# Shaping a minibinder for a Bacillota phosphotransferase

The target was phosphoenolpyruvate--glycerone phosphotransferase from Bacillota, possibly just one domain of it.

Target sequence: MSTGILIVSHSEKLAQGLVELVSEMGNENVIIREAGGTSDGRLGTDAVRIQEALESSDFENCKSILIYCDLGSSIISSEMAIEMIDDDDLTEKIHLVDCPLVEGAFTGVVQASVTDDVDEIINVSKQARDMHKGDDA

Starting minibinder, 63 residues: SEEEELRRIQELVQAVLESARRKGRESPAIAALRAQLEREGEAVVEVGFNGRLYRVRLTIPPQ

Modelled complex:
């Protein structure tokens, strides 16, 4: 079964760029979409746009749908979108992943390409929370 | 109308807070919002909804 990946960001361009980046690591087992920015192209999130992405036919055959967010208000908008969905079978598939956006989504897509076990995918993405970058020498 | 959407957004944010309380777990963003509401009696959230940006004021008790 397929895994859905939804990139939610305040920036449409950032979300589109991340989809481009992680799609190189994906395959037919992973469906990757974005819901970035407002519908009028401004910075921000739009709970209705997120809801529409989650309810789209692109995800209808997915076993799980994983949401990756950039900033805290993207989390609030995503929670609102989930609350607006009336389909309990759909909402049970949705997981808001607690990880950094880029590294978490990247490792998540790689893992989702080889398994449909949502707990394994989430666990790999969460490992990015401890990633150290930069030179401290 | 914008007034009707604002009222619905306020209800949705309150529903999100209630859902997290029932589940016994919440994201850090929701926890921060709850903490501000409890500490100050009010909070403001910026939310995009249906192509518009709203500044939503939440209060304890809800209006």
């Amino acid at each position: 079964m397929s895994t859905g990946i939804l990139i939610v960001s305040h920036s449409e361009k950032l979300a589109q760029g991340l989809v481009e980046l992680v799609s190189e690591m994906g395959n037919e087992n992973v469906i990757i979409r974005e819901a970035g920015g407002t519908s009028d192209g401004r910075l921000g999130t739009d709970a209705v746009r997120i809801q529409e992405a989650l309810e789209s036919s692109d995800f209808e055959n997915c076993k799980s749908i994983l949401i990756y967010c950039d900033l805290g208000s993207s989390i609030i908008s995503s929670e609102m979108a989930i609350e607006m969905i009336d389909d309990d079978d759909l909402t049970e598939k949705i997981h808001l992943v607690d990880c950094p956006l880029v590294e978490g989504a990247f490792t998540g897509v790689v893992q989702a390409s080889v398994t449909d076990d949502v707990d394994e995918i989430i666990n790999v993405s969460k490992q990015a929370r401890d990633m150290h970058k930069g030179d401290d020498a | 109308s914008e007034e009707e959407e604002l009222r619905r957004i306020q209800e949705l944010v309150q529903a999100v807070l209630e859902s997290a309380r029932r589940k016994g777990r919440e994201s850090p963003a929701i926890a921060a919002l709850r903490a501000q509401l409890e500490r100050e009696g009010e909070a403001v959230v910026e939310v995009g909804f249906n192509g518009r940006l709203y500044r939503v004021r939440l209060t304890i008790p809800p209006q």

The target's site combined a helical surface, where nonpolar I75, I76, M80 and M84 lay beside acidic E79 and E83, with a stretch from T45 to V48 that offered backbone hydrogen bonds.

The binder's first helix gathered I9, L12, V13, A15 and V16 around target M80 and its neighbors, while A29 and I30 in the second helix reached target G72, I75 and E79. Binder V47 and F49, in the first strand, added nonpolar contacts, and the backbone of G48, N50 and G51 hydrogen-bonded to target T45, D46 and A47.

Every structure here, and every gain, loss or lack of effect, was estimated by computation rather than measured. All changes were made to the binder, each time on the running best.

## Design 1: I30Y and E46S

Binder I30, in the second helix, rested against target E79, and E46, in the first strand, grazed target S73. Replacing both was predicted to be deleterious. The complex could not be modelled reliably. Tyrosine may have been too bulky, but the two effects could not be separated.

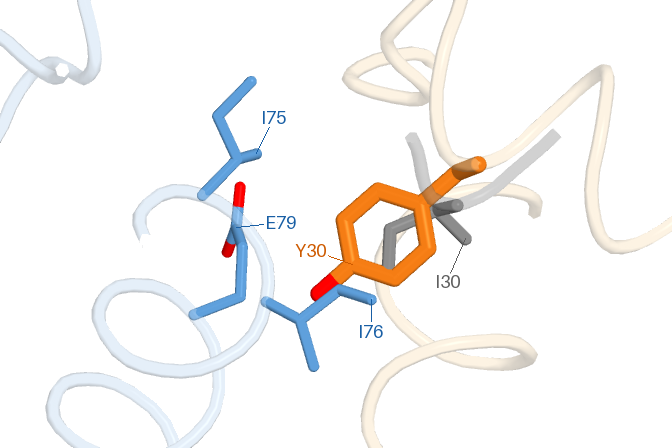
I30Y is shown near target I75, I76 and E79, with the old side chain gray, the new one orange and target residues blue. In every panel, a dashed line is a polar contact in that particular model; the text counts only contacts that most of the models share.

## Design 2: K23E and G48P

In the binder's first helix, K23 had no lasting target contact, whereas strand residue G48 made backbone hydrogen bonds with target T45 and A47. This design ranked worse than the start, and its placement on the target was uncertain. Proline lacks an amide hydrogen and restricts the backbone, making G48P the likelier cause, though it was not tested alone.

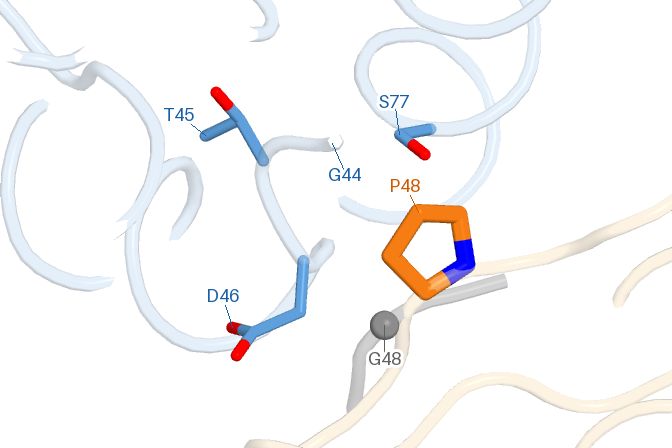
G48P is shown with target G44, T45, D46 and S77.

## Design 3: F49I

The ring of F49, in the binder's first strand, lay against target V48 and M84. With isoleucine there, the design was expected to be a weaker binder. No dependable binding arrangement emerged; perhaps a shorter, branched side chain could not span that nonpolar patch.

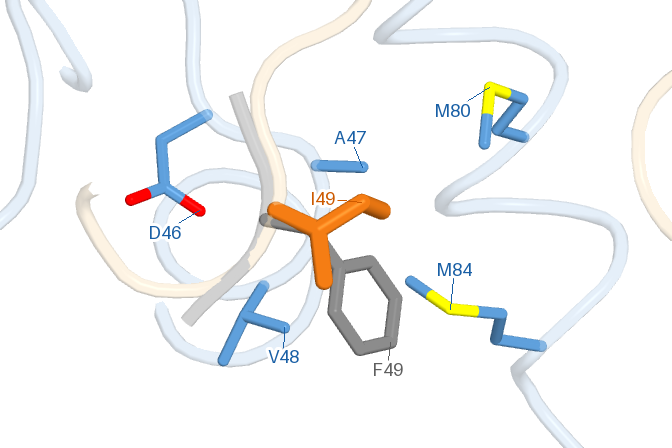
F49I appears among target D46, A47, V48, M80 and M84.

## Design 4: S27W

Binder S27 sat in a loop, brushing target I75 and E79. Tryptophan was computed to be unfavorable. Its contacts could not be assigned with confidence, but so large a ring may have crowded this edge of the interface.

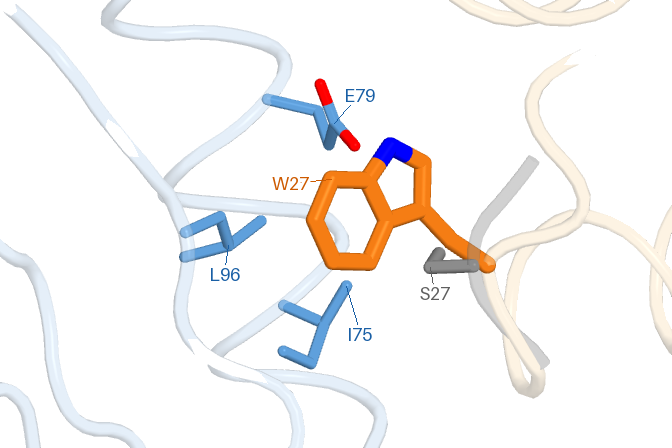
S27W, laid onto the earlier design's pose, is shown with target I75, E79 and L96.

## Design 5: V45G

V45, in the binder's first strand, only skimmed target I76. Removing its side chain was predicted to be neutral, and the start remained the running best. Glycine made no persistent contact, suggesting that valine's light touch had contributed little.

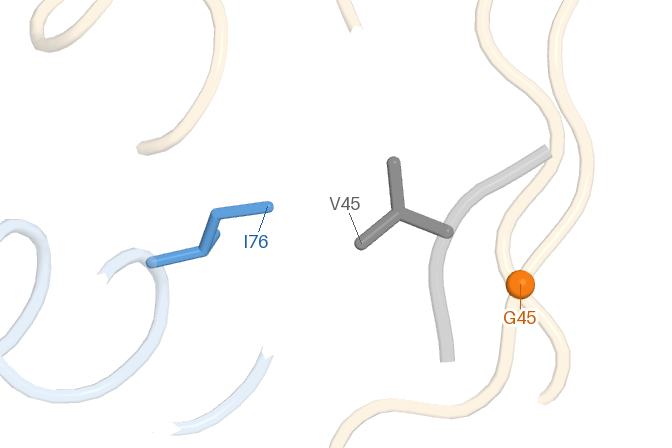
V45G is shown beside target I76.

## Design 6: L12I

From the first helix, binder L12 leaned on target M80, E83 and M84. Its isomer isoleucine ranked better, and this design became the running best. I12 met the same residues, so the contacts did not explain the gain, though the shifted branch may have fitted more snugly.

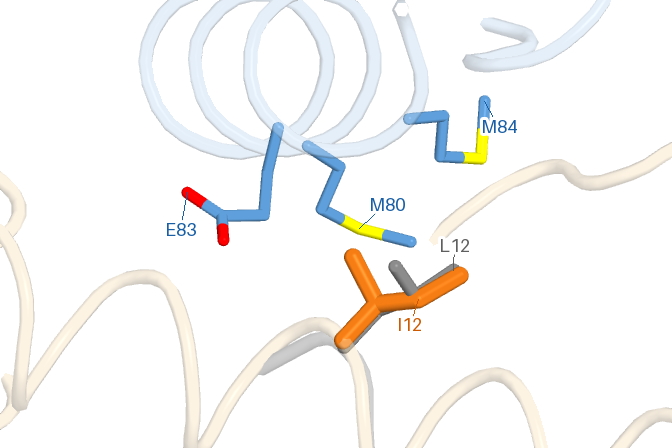
L12I is shown with target M80, E83 and M84.

## Design 7: S27V

Binder loop residue S27, lightly touching target I75 and E79, was changed to valine. This was expected to hurt, and serine stayed. Valine actually made fuller contact with both residues, so more contact was not automatically better. Together with the tryptophan result, this suggested that a small polar group better suited the spot beside the target's charged E79.

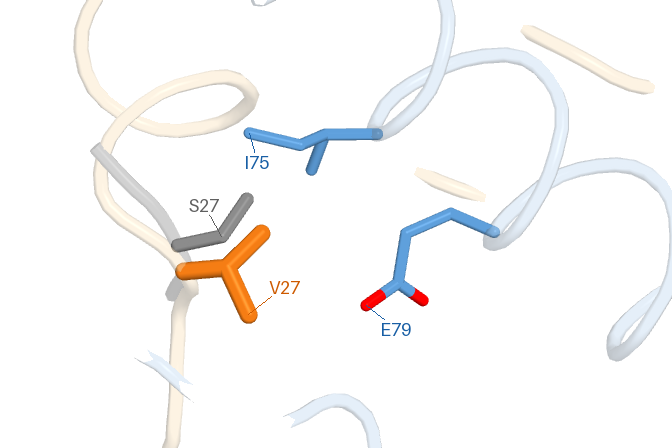
S27V appears next to target I75 and E79.

## Design 8: V13L

V13, in the binder's first helix, contacted target M80. The leucine version was expected to be a stronger binder and was carried forward with L12I. L13 kept the same partner, and its extra length plausibly filled the space around the flexible, nonpolar methionine more completely.

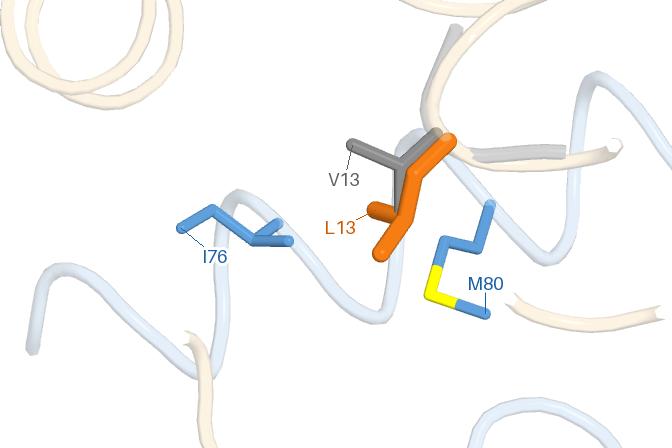
V13L is shown with target I76 and M80.

## Design 9: V16Q and F49Y

Binder V16, in the first helix, lay across target E79, M80 and E83, while strand residue F49 covered target V48 and M84. The pair of changes was predicted to be strongly deleterious, and the binder could not be placed reliably. Each put a polar group where a nonpolar one had met a methionine, so either might have carried a cost for shedding water.

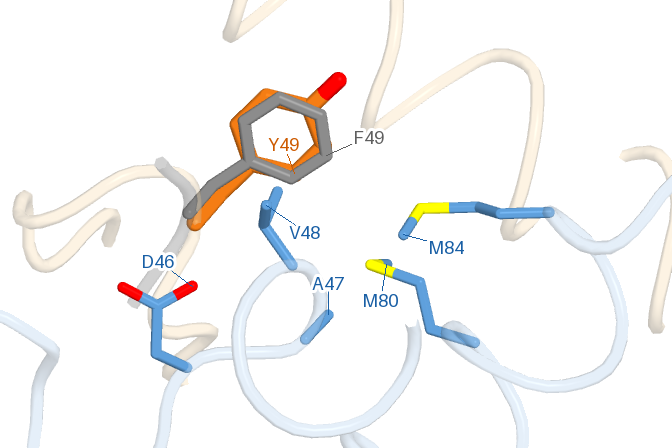
F49Y is shown among target D46, A47, V48, M80 and M84.

## Design 10: I12M, A15E and S19R

Along the binder's first helix, I12 touched target M80, E83 and M84, A15 sat against E83, and S19 just reached it. The combination ranked far worse.

M12 retained only target M84. R19 formed a salt bridge with target E83, but E15 pressed a like charge against that same glutamate. Elsewhere, binder I9 gained contact with target M80, and binder N50 lost target V48. Repulsion and lost packing probably outweighed the salt bridge, although no change was isolated.

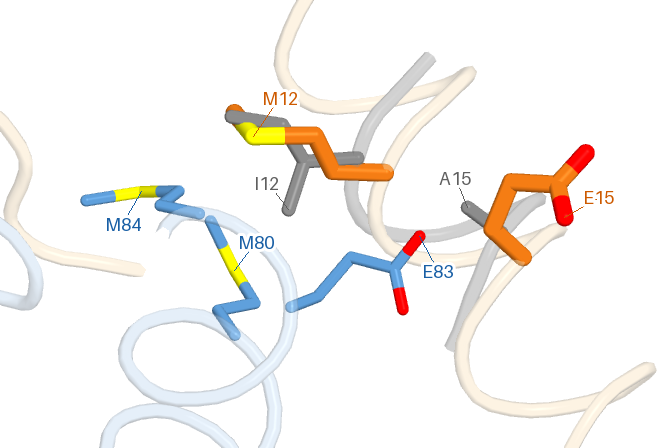
I12M and A15E are shown with target M80, E83 and M84.

## Design 11: V47F, F49R and N50D

In the binder's first strand, V47 met target M80 and F49 met target V48 and M84. In the following loop, N50 touched target V48 and made a backbone hydrogen bond to D46. Changing all three was computed to be highly unfavorable, leaving no trustworthy model of the complex. Arginine's charge on a nonpolar patch and phenylalanine's bulk at position 47 were both plausible causes.

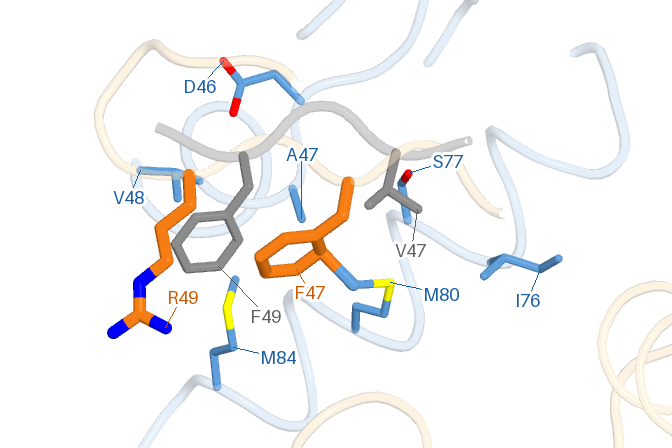
F49R and V47F appear with target D46, A47, V48, I76, S77, M80 and M84.

## Design 12: A29P

A29, near the beginning of the binder's second helix, contacted target G72 and I75. Proline was predicted to be beneficial and joined the running best. It kept both contacts and added target I76. Proline is often tolerated in a helix's first turn, where its ring may have both steadied the backbone and supplied more nonpolar surface.

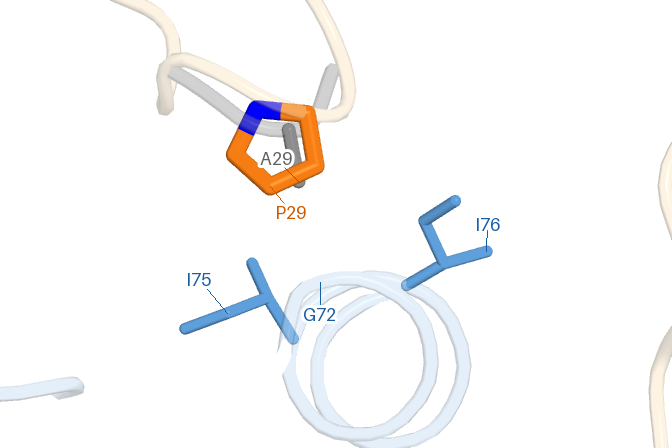
A29P is shown with target G72, I75 and I76.

## Design 13: P29E and F49I

The binder's new P29 lay against target G72, I75 and I76, and strand residue F49 against target V48 and M84. Replacing them was expected to hurt.

E29 kept proline's partners, but I49 made only glancing contacts with target D46, A47, V48, M80 and M84. Binder S27 lost a hydrogen bond it had by then formed with target E79. New contacts from binder V16 to target M80 and V45 to target I76, plus a backbone hydrogen bond from G51 to target S39, did not compensate. Given design 3, F49I probably contributed; the share of P29E was unknown.

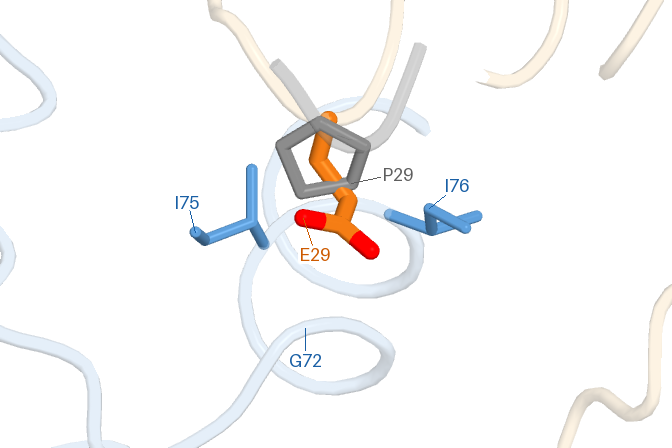
P29E appears beside target G72, I75 and I76.

## Design 14: I60P

I60, in a loop near the binder's C terminus, had no regular contact with the target. The proline version ranked about the same and was not kept. P60 also stayed clear of the target, which probably explained the indifference.

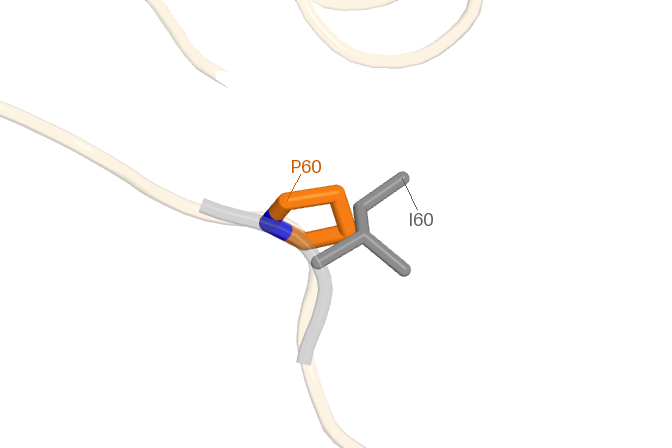
I60P is shown with no target residue close enough to draw.

## Design 15: S19T and N50D

Binder S19, in the first helix, grazed target E83, while loop residue N50 touched target V48 and bonded through its backbone to D46. Together the changes were computed to be favorable, and both were kept.

T19 hydrogen-bonded to target E83, and D50 preserved asparagine's contacts. Binder V16 regained contact with target M80, while binder I30 lost target E79. The new hydrogen bond was an appealing explanation, but neither change was tried alone. N50D had also appeared in design 11, a reminder that a poor combination need not condemn every member.

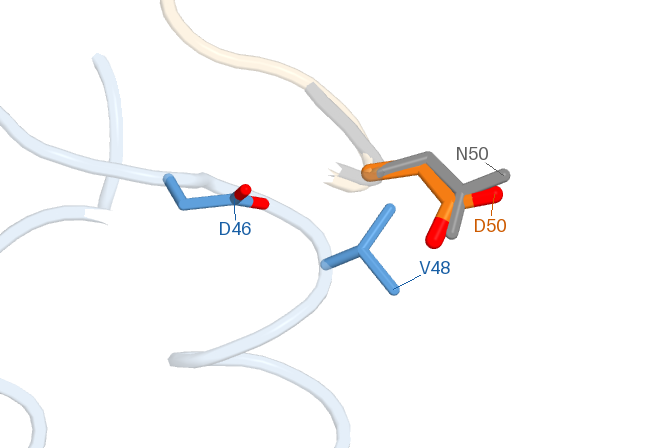
N50D is shown with target D46 and V48.

## Design 16: Q14H, V45L and L53M

Binder Q14 in the first helix, V45 in the first strand and L53 in the second strand all lacked steady target contacts at this stage. The resulting design was expected to be a stronger binder and became the running best.

L45 settled against target I76, M53 brushed target T38 and T45, and H14 remained uninvolved. Binder I30 recovered its contact with target E79. Leucine may have bridged a gap that neither valine nor glycine filled, though the credit belonged to the set.

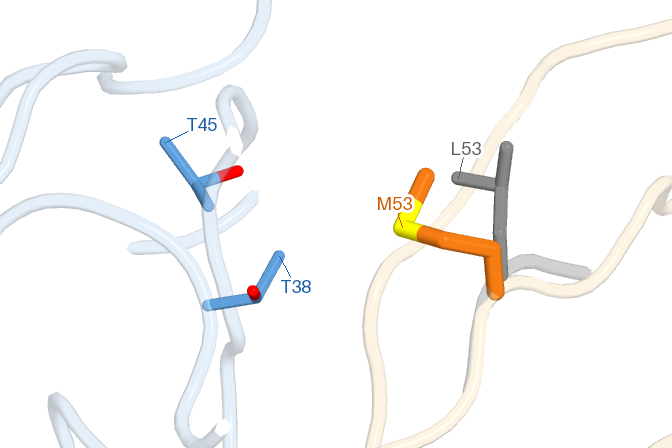
L53M appears near target T38 and T45.

## Design 17: V16H

V16, in the binder's first helix, was nestled against target E79, M80 and E83. Histidine ranked worse. It still touched both glutamates and hydrogen-bonded to E83, but it lost M80, and binder I30 lost target E79. A new polar bond apparently could not replace compact nonpolar packing here.

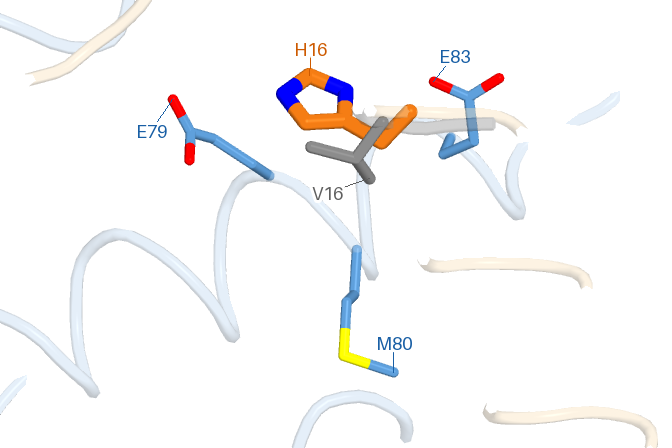
V16H is shown with target E79, M80 and E83.

## Design 18: I9H

By now I9, in the binder's first helix, made only marginal contact with target M80. Histidine was predicted to be strongly deleterious. H9 touched M80 just as lightly, and binder G48 even gained a backbone hydrogen bond with target T45, so the contacts did not explain the drop. Isoleucine may have supported the binder's own fold.

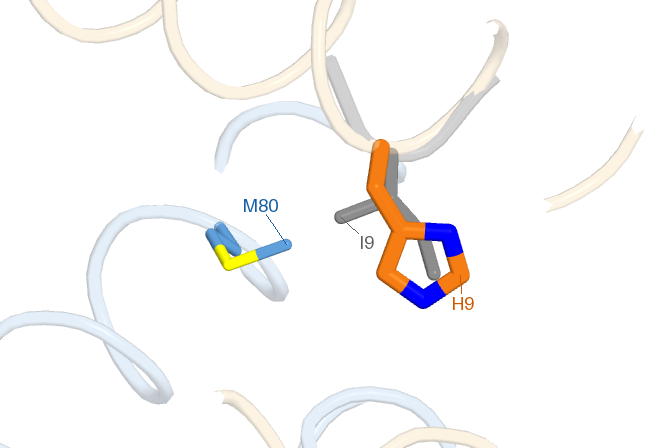
I9H is shown beside target M80.

## The final design and what the target wanted

Design 16 was the overall best, carrying L12I, V13L, Q14H, S19T, A29P, V45L, N50D and L53M. It ranked far better than the start, and its interface was predicted with confidence.

Final sequence: SEEEELRRIQEILHAVLETARRKGRESPPIAALRAQLEREGEAVLEVGFDGRMYRVRLTIPPQ

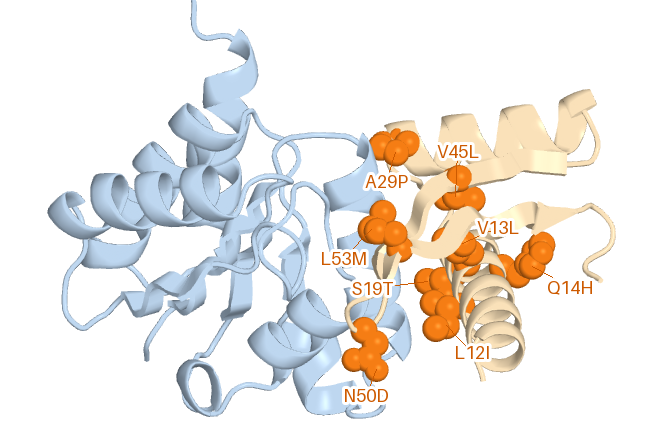
The whole final complex is shown with the target pale blue, the binder pale orange and side chains that differ from the start as orange spheres.

The predictions favored nonpolar side chains around target M80 and M84: isoleucine at binder position 12, leucine at 13, valine at 16 and 47, and phenylalanine at 49, which also covered target V48. Binder P29 and L45 extended that surface to target I76, with I30 against target E79. The favored polar contacts came from small hydroxyl groups, binder T19 to target E83 and S27 to target E79, and from the backbone of binder G48, D50 and G51 to target A47 and D46.

Among single changes, the predictions argued against isoleucine at binder position 49, histidine at 9 or 16, and valine or tryptophan at 27. Less directly, because they came in combinations, they discouraged proline at 48, an acid at 15 beside target E83, aromatic bulk at 30 or 47, and polar or charged replacements at 16 and 49.